Our target was an inhibitor I9 domain-containing protein from an unclassified Streptomyces, possibly just one domain of the full protein. The site was a face of beta strands and the loops beside them, and the binder was a helical miniprotein of 73 residues.

The target sequence: MIRYVGQSAGAAAAAPADWPTYLITVRRGLDPGTVARSYGITPVHVYRHALNGFAAPLSPEQVTALQETPLVESVEEDGAASGAGATA

The starting binder: GKKEKKKEIEKLIEEYEKKGELPQEKYFELFDKAVAQGVITDKVIKFLKKMRKRYGRYSRLFDKIYKKVIKKR

Modelled complex:
């Protein structure tokens, strides 16, 4: 039996440098670290005090999944600067 | 102690102001740390108001942070 590989299997570890960082807020009462993990996301920061959310580089598929779930209040790209995207 | 945490947070604010624009997640980390440590000084509030003004057209998250911070103050 041949399994479909719908996306690069190599994208599961640390997020690729070309993925934009997103800022995710999670529904009140849910732990943002737990929500991120349930979507296979390893956040670079988790916010539990001033925000209820996390920051992570995300694939387009992950962004879509987070935009479609009621567990997430907002999905915003970190637009002030993509830290890895600054080039000469 | 709390005095040392206050100095640390306020030094970070000064450093960040010198750097100009940083990724928003850096500012969120600073404010989350300030709330977590109970170091919500006038300097922290002033800096947060500046970030709301600078980024308010692009992101609602600084408004969310401000509302949470005021509730803690």
């Amino acid at each position: 039996m041949i399994r479909y590989v719908g996306q690069s299997a190599g994208a599961a570890a640390a997020a690729p440098a070309d993925w934009p960082t997103y800022l995710i807020t999670v529904r009140r009462g849910l732990d943002p670290g737990t929500v991120a993990r349930s979507y296979g996301i390893t956040p670079v920061h988790v916010y539990r005090h001033a925000l209820n959310g996390f920051a992570a580089p995300l694939s387009p598929e992950q962004v879509t999944a987070l935009q479609e779930t009621p567990l997430v209040e907002s999905v915003e790209e970190d637009g002030a600067a993509s830290g890895a995207g600054a080039t000469a | 102690g709390k005095k040392e945490k206050k100095k640390e947070i306020e030094k970070l604010i000064e450093e960040y102001e010198k750097k100009g624009e940083l990724p928003q997640e850096k500012y969120f980390e600073l404010f989350d740390k300030a709330v977590a440590q109970g170091v919500i000084t006038d300097k922290v509030i002033k800096f947060l108001k500046k970030m709301r003004k600078r980024y308010g057209r692009y992101s609602r998250l600084f408004d969310k942070i401000y509302k949470k911070v005021i509730k803690k103050r």

The site offered nonpolar side chains at Leu23, Tyr47 and Leu51, acidic ones at Glu73, Glu76 and Asp78, and loops around His49 and Ala81. The binder approached mainly with helices 2 and 4. Every structure here was computed, and every effect on binding came from calculation rather than experiment. Each mutant carried two swaps in the binder and was compared with the current lead, initially the starting design.

## Mutant 1

We begin with isoleucine in place of Tyr55 and aspartate in place of Lys68, a pair predicted to be harmful. Tyr55 in helix 3 had touched target Ala80, and Lys68 in helix 4 had touched target Ala50. Neither replacement kept a steady contact, perhaps for lack of reach.

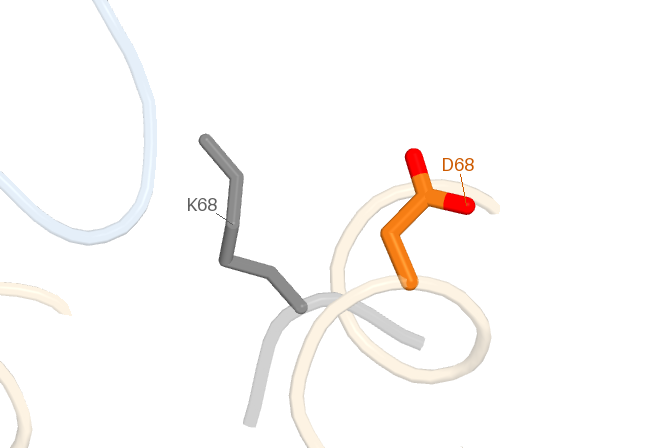
Aspartate in place of Lys68, with the old binder overlaid on the new pose; old side chains are gray, new ones orange and target residues blue, though none is near enough to appear here. These views use one predicted model apiece and draw its polar contacts as dashes; the description keeps to bonds found in a majority of the models.

## Mutant 2

With aspartate in place of Glu29 and methionine in place of Asp32, both in helix 2, predicted affinity fell sharply. The binder could no longer be placed reliably. Glu29 had rested against target His45, while Asp32 had hydrogen-bonded to the backbone of target Arg48, His49 and Ala50. A carboxylate suits backbone NH groups, and methionine is a poor substitute.

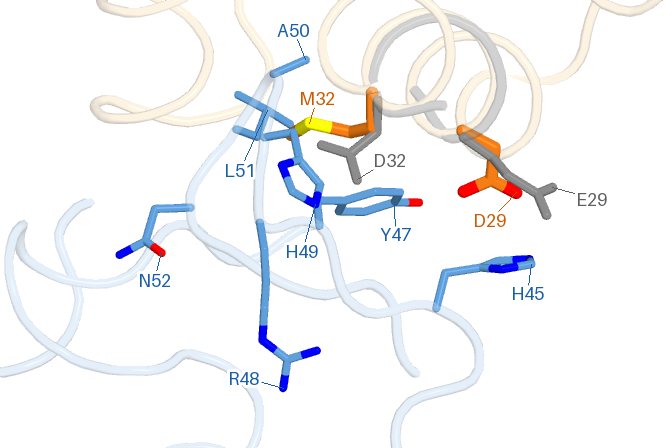
Asp29 and Met32 overlaid on the earlier pose, near target His45 and Tyr47 to Asn52.

## Mutant 3

Serine in place of Glu25 and lysine in place of Tyr58 outperformed the start in silico. In helix 2, Ser25 kept the backbone hydrogen bonds to target Tyr47 and Asp78 and added a side-chain bond to Asp78. In the loop before helix 4, Tyr58 had only grazed target Glu76; Lys58 bonded to the backbone of target Glu77 and touched Gly79. Both swaps plausibly suited this acidic patch, and the mutant became the current lead.

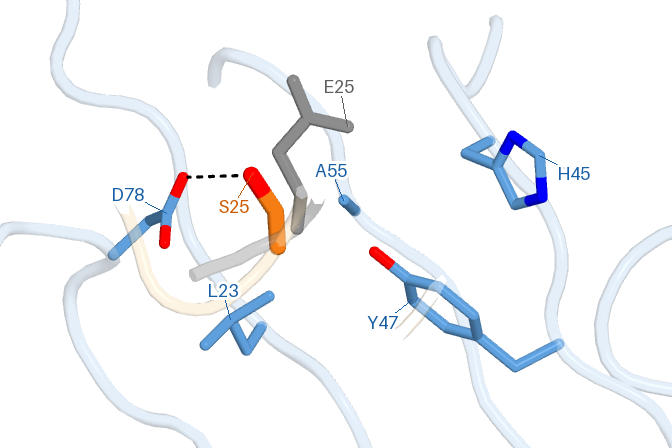
Serine in place of Glu25, with target Tyr47 and Asp78 among its neighbours.

## Mutant 4

Serine in place of Glu21 and aspartate in place of Lys58 were predicted to be harmless, but brought no gain. Glu21, in the loop before helix 2, had hydrogen-bonded to target Ser82; serine bonded to the backbone of target Ala81 instead. Asp58 lost the lysine's contacts. The lead stayed.

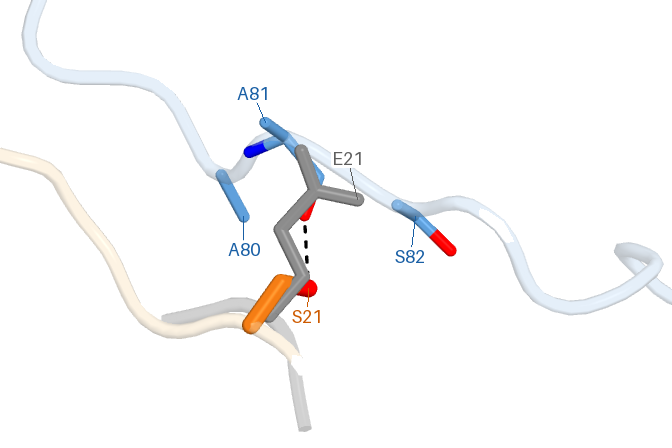
Serine in place of Glu21, beside target Ala80, Ala81 and Ser82.

## Mutant 5

Isoleucine in place of Glu21 and phenylalanine in place of Lys58 left predicted affinity about level. Both gave up their hydrogen bonds, merely brushing target Ala81 and Glu76 respectively. Those loop bonds were apparently dispensable.

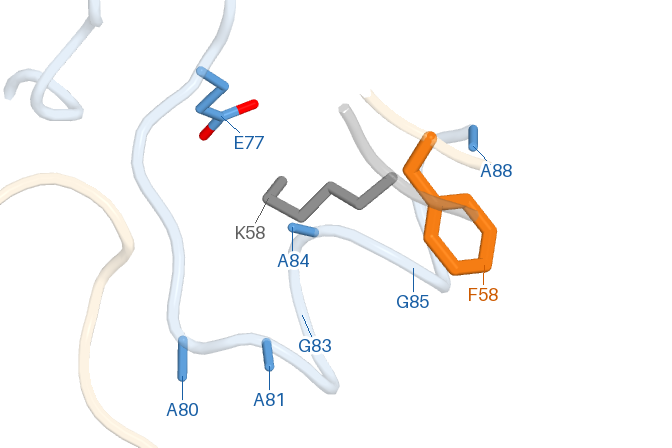
Phenylalanine in place of Lys58, near target Glu77, Ala80 and Ala81.

## Mutant 6

Histidine in place of Asp32, with leucine in place of Lys58, made binding far less likely, by the model. No dependable complex emerged. Since position 58 had just tolerated very different residues, suspicion fell on the loss of Asp32's bonds to the target backbone.

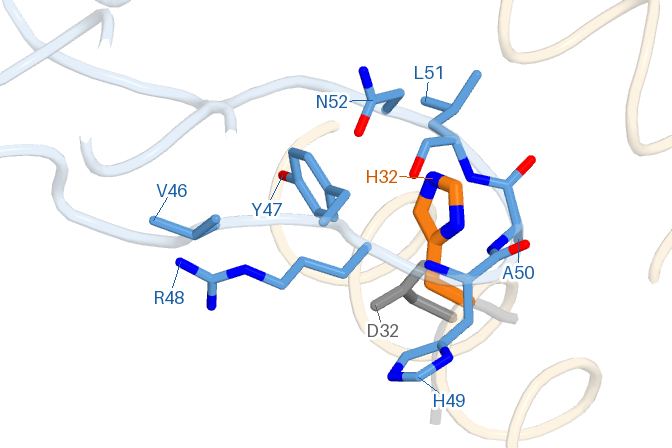
His32 overlaid on the earlier pose, beside target Val46 to Asn52.

## Mutant 7

Glutamine in place of Glu21 and serine in place of Ile65 gave what was expected to be a much weaker binder. Gln21 made no lasting contact, though losing the bonds to target Ser82 had been tolerated before. The likelier cause lay in helix 4, where Ile65 had covered target Ala50 and Leu51 and the small, polar serine scarcely reached them.

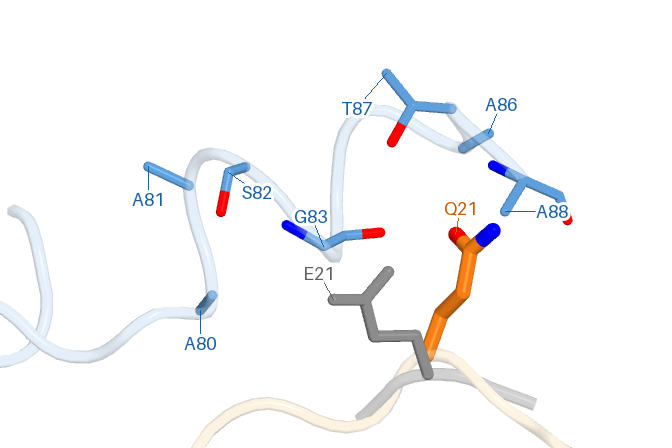
Glutamine in place of Glu21, near target Ala80 to Gly83.

## Mutant 8

Next came isoleucine in place of Asp32 and arginine in place of Leu61. The pair badly underperformed in silico, and its position on the target was uncertain. Isoleucine's side chain cannot hydrogen-bond as Asp32 had, and arginine brought charge and length where Leu61, in helix 4, had fitted against target Thr25 and Glu76.

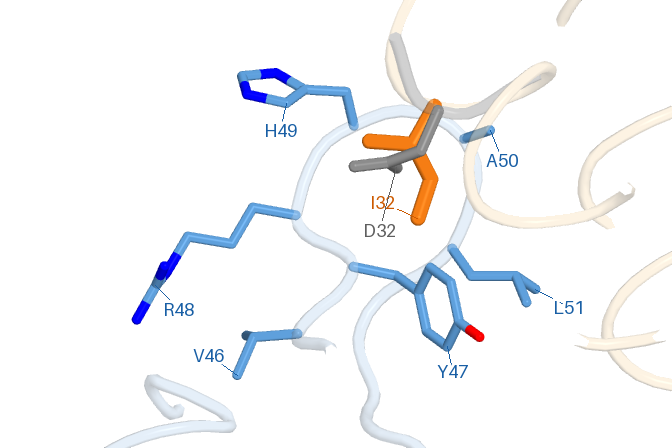
Ile32 overlaid on the earlier pose, beside target Val46 to Leu51.

## Mutant 9

Predicted affinity dropped steeply with tyrosine in place of Phe31 and leucine in place of Asp32, and the model found no convincing arrangement. Phe31, in helix 2, had hardly met target Ala50. Leucine resembles aspartate in shape, so the result hinted that position 32 needed polarity as well as fit.

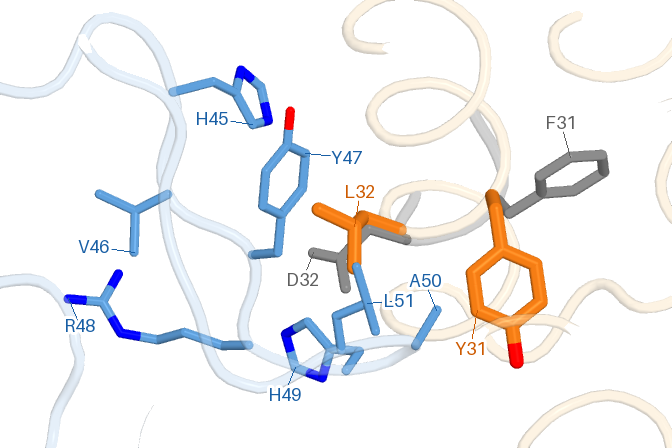
Tyr31 and Leu32 overlaid on the earlier pose, beside target His45 to Leu51.

## Mutant 10

Serine in place of Lys58 and tyrosine in place of Leu61 were predicted to be harmful. Ser58 lost touch with the target. Tyr61 actually gained hydrogen bonds, to target Thr25, Ser74 and the backbone of Leu23, but the binder's Glu21 and Pro23 lost contacts elsewhere. More local bonds did not make a better design.

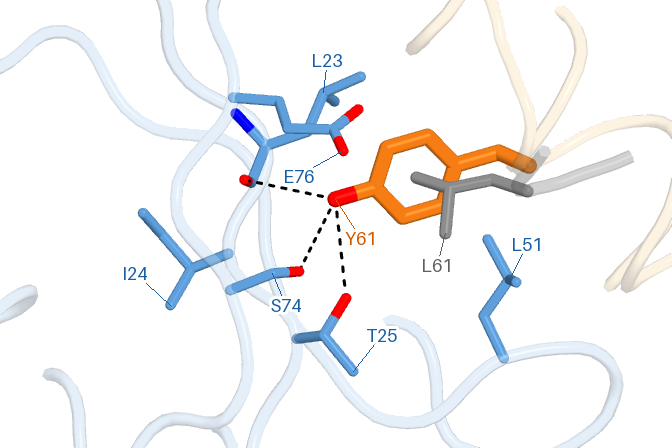
Tyrosine in place of Leu61, among target Leu23, Thr25, Leu51, Ser74 and Glu76.

## Mutant 11

Tyrosine in place of Phe28 and aspartate in place of Glu29 underperformed in silico. The ring at 28, in helix 2, still lay against target Leu23, Tyr47 and Leu51, while the shorter Asp29 nearly let go of target His45. That loss may have mattered, as may a hydroxyl in a nonpolar patch.

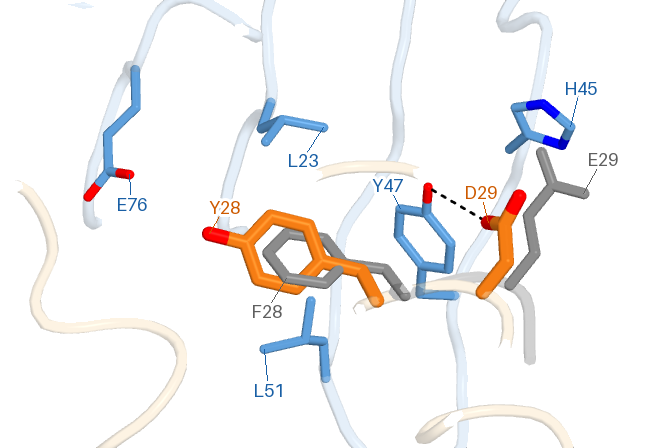
Tyr28 and Asp29, with target Leu23, His45, Tyr47, Leu51 and Glu76.

## Mutant 12

With lysine in place of Ala36 and glutamine in place of Lys68, predicted affinity rose. Lys36, in helix 2, touched target His49 as alanine had. Gln68 kept the lysine's contact with target Ala50 and its bond to the His49 backbone. These unchanged contacts did not explain the gain, although the binder's Gln24 added bonds to the backbone of target Glu77 and Gly79. This became the current lead.

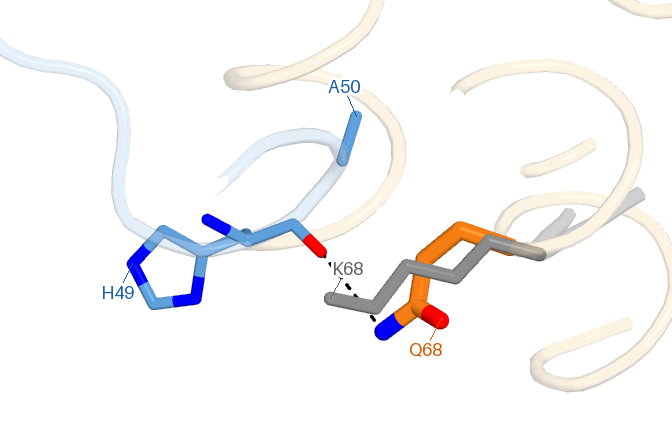
Glutamine in place of Lys68, beside target His49 and Ala50.

## Mutant 13

Leucine in place of Phe31 and alanine in place of Val35 were predicted to be very harmful. Yet Leu31 met target Ala50 more fully, and Ala35 still touched target His49 and Ala50. The contacts hardly accounted for so large a fall; smaller side chains may have loosened the packing around helix 2.

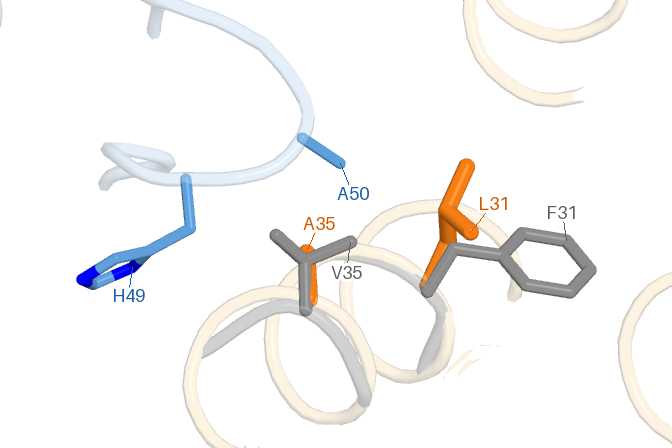
Leu31 and Ala35, facing target His49 and Ala50.

## Mutant 14

Arginine in place of Asp32 and aspartate in place of Lys36 left the binder far less likely to bind, by the model, with no trustworthy placement. Both charges were reversed beside target His49. Arginine's side chain donates hydrogen bonds, so it probably could not take over Asp32's role as an acceptor.

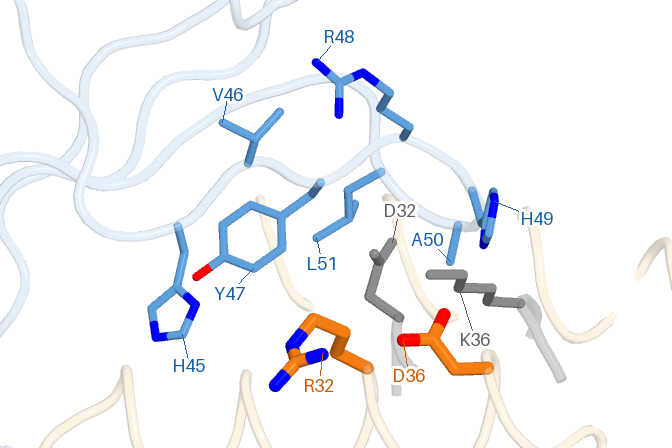
Arg32 and Asp36 overlaid on the earlier pose, beside target His45 to Leu51.

## Mutant 15

A much weaker binder was expected from proline in place of Leu61 and glutamine in place of Ile65. Pro61 kept target Glu76 but lost Thr25 and Leu51, and Gln65 lost target Ala50. Together the swaps thinned helix 4's nonpolar face, and proline may also have disturbed the helix.

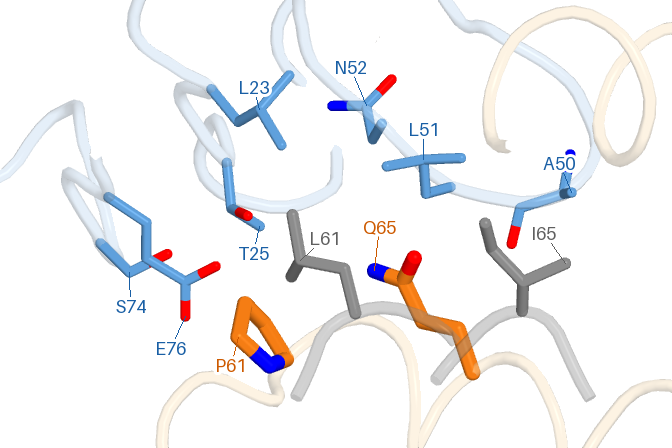
Pro61 and Gln65, near target Thr25, Ala50, Leu51 and Glu76.

## Mutant 16

Tyrosine in place of Ser25 and tyrosine in place of Phe28 lowered predicted affinity. Tyr25 reached target Thr21, Val44 and Ala55 but gave up serine's side-chain bond to Asp78. Tyr28 again kept phenylalanine's contacts, and again belonged to a mutant that fell behind, though it was never tested alone.

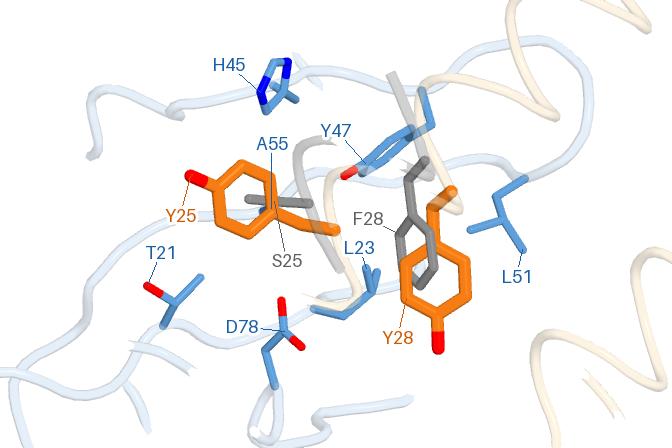
Tyr25 and Tyr28, with target Leu23, Tyr47, Leu51 and Asp78 among their neighbours.

## Mutant 17

Tyrosine in place of Lys58 and lysine in place of Arg60 performed about as well as the current lead in silico, without displacing it. By now Lys58 had lain against target Ala81 and Ala84, and Arg60, in helix 4, had bonded through its backbone to target Glu76. Both replacements made only glancing contact, at little apparent cost.

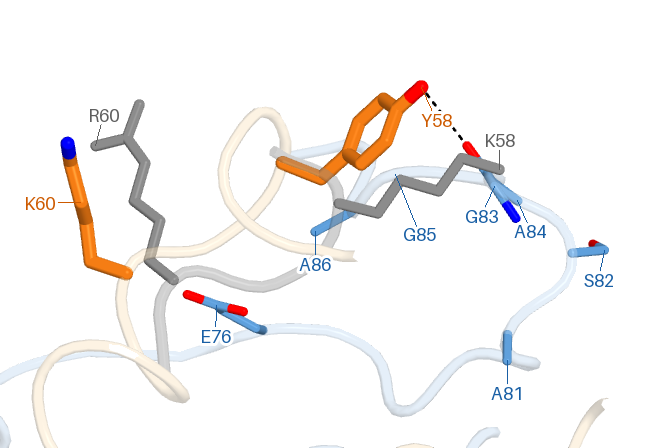
Tyr58 and Lys60, near target Glu76 and Ala81 to Ala86.

## Mutant 18

The model judged binding less likely with leucine in place of Arg54 and proline in place of Lys58. Arg54, in helix 3, and Lys58 had both touched target Ala81, and neither replacement did. Since position 58 had tolerated lost contacts, the cause may have been Leu54 or proline's rigidity.

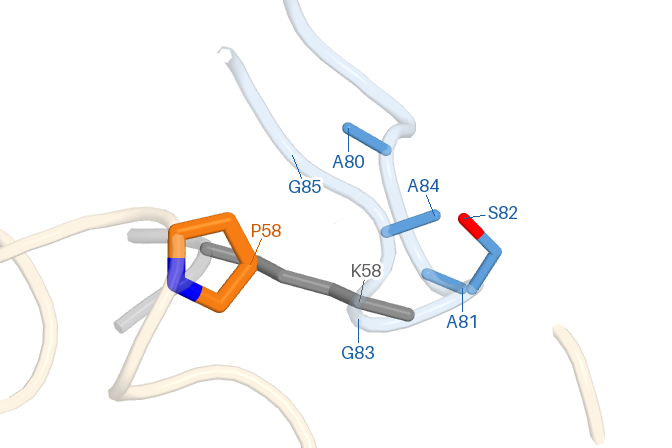
Proline in place of Lys58, near target Ala80 to Gly85.

## Mutant 19

Leucine in place of Asp32 and valine in place of Leu61 sent predicted affinity far down, leaving the complex ill-defined. Leucine again could not supply the bonds to the target backbone, and the shorter valine may have fallen short of target Thr25 and Leu51.

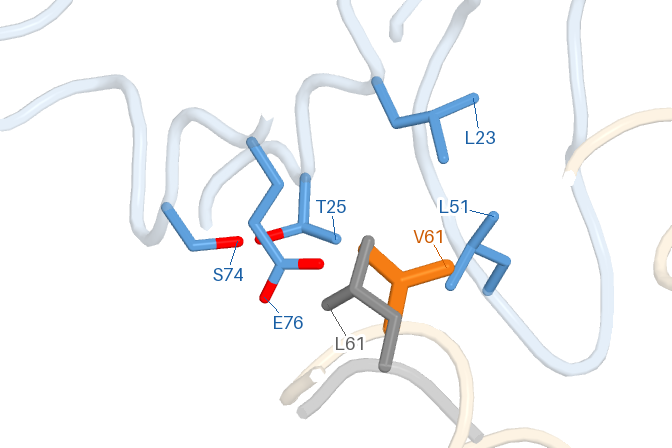
Val61 overlaid on the earlier pose, near target Leu23, Thr25, Leu51, Ser74 and Glu76.

## The resulting design

Mutant 12 was the best overall, with a confidently modelled interface. It carried Ser25 and Lys58 from mutant 3, plus its own Lys36 and Gln68.

Its sequence: GKKEKKKEIEKLIEEYEKKGELPQSKYFELFDKAVKQGVITDKVIKFLKKMRKRYGRKSRLFDKIYKQVIKKR

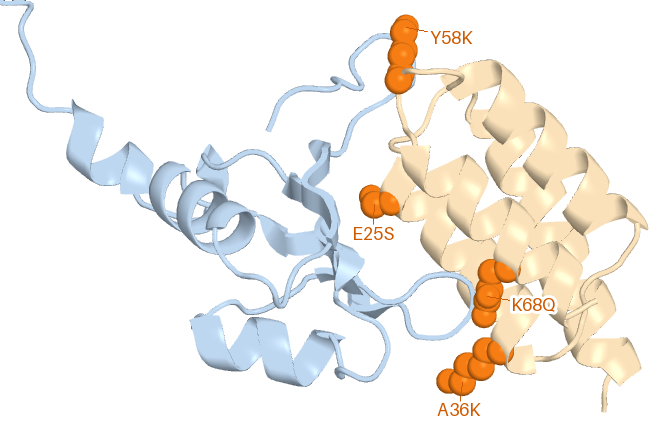
The final complex, with the target pale blue, the binder pale orange and side chains changed from the start as orange spheres.

So what did this target want? Because swaps came in pairs, these preferences are inferences. Above all, the predictions favor aspartate at binder position 32, bonding to the backbone of target Arg48 to Ala50. Every mutant that replaced it lost a reliable binding mode.

Around that anchor they favor nonpolar side chains: Phe28 against target Leu23, Tyr47 and Leu51, Leu61 and Ile65 over target Leu51, and Phe31 and Val35 near target Ala50. At the acidic edge they favor a small hydrogen-bonding residue at 25 for target Asp78; the binder's Gln24, Ser59 and Lys64 also made polar contacts along that edge. Lys36 and Gln68 were favored together beside target His49, while positions 21, 58 and 60 allowed some variety.

The predictions argue against tyrosine at 28 or 61, polar residues at 65, proline at 58 or 61, and shrinking 31 and 35 together.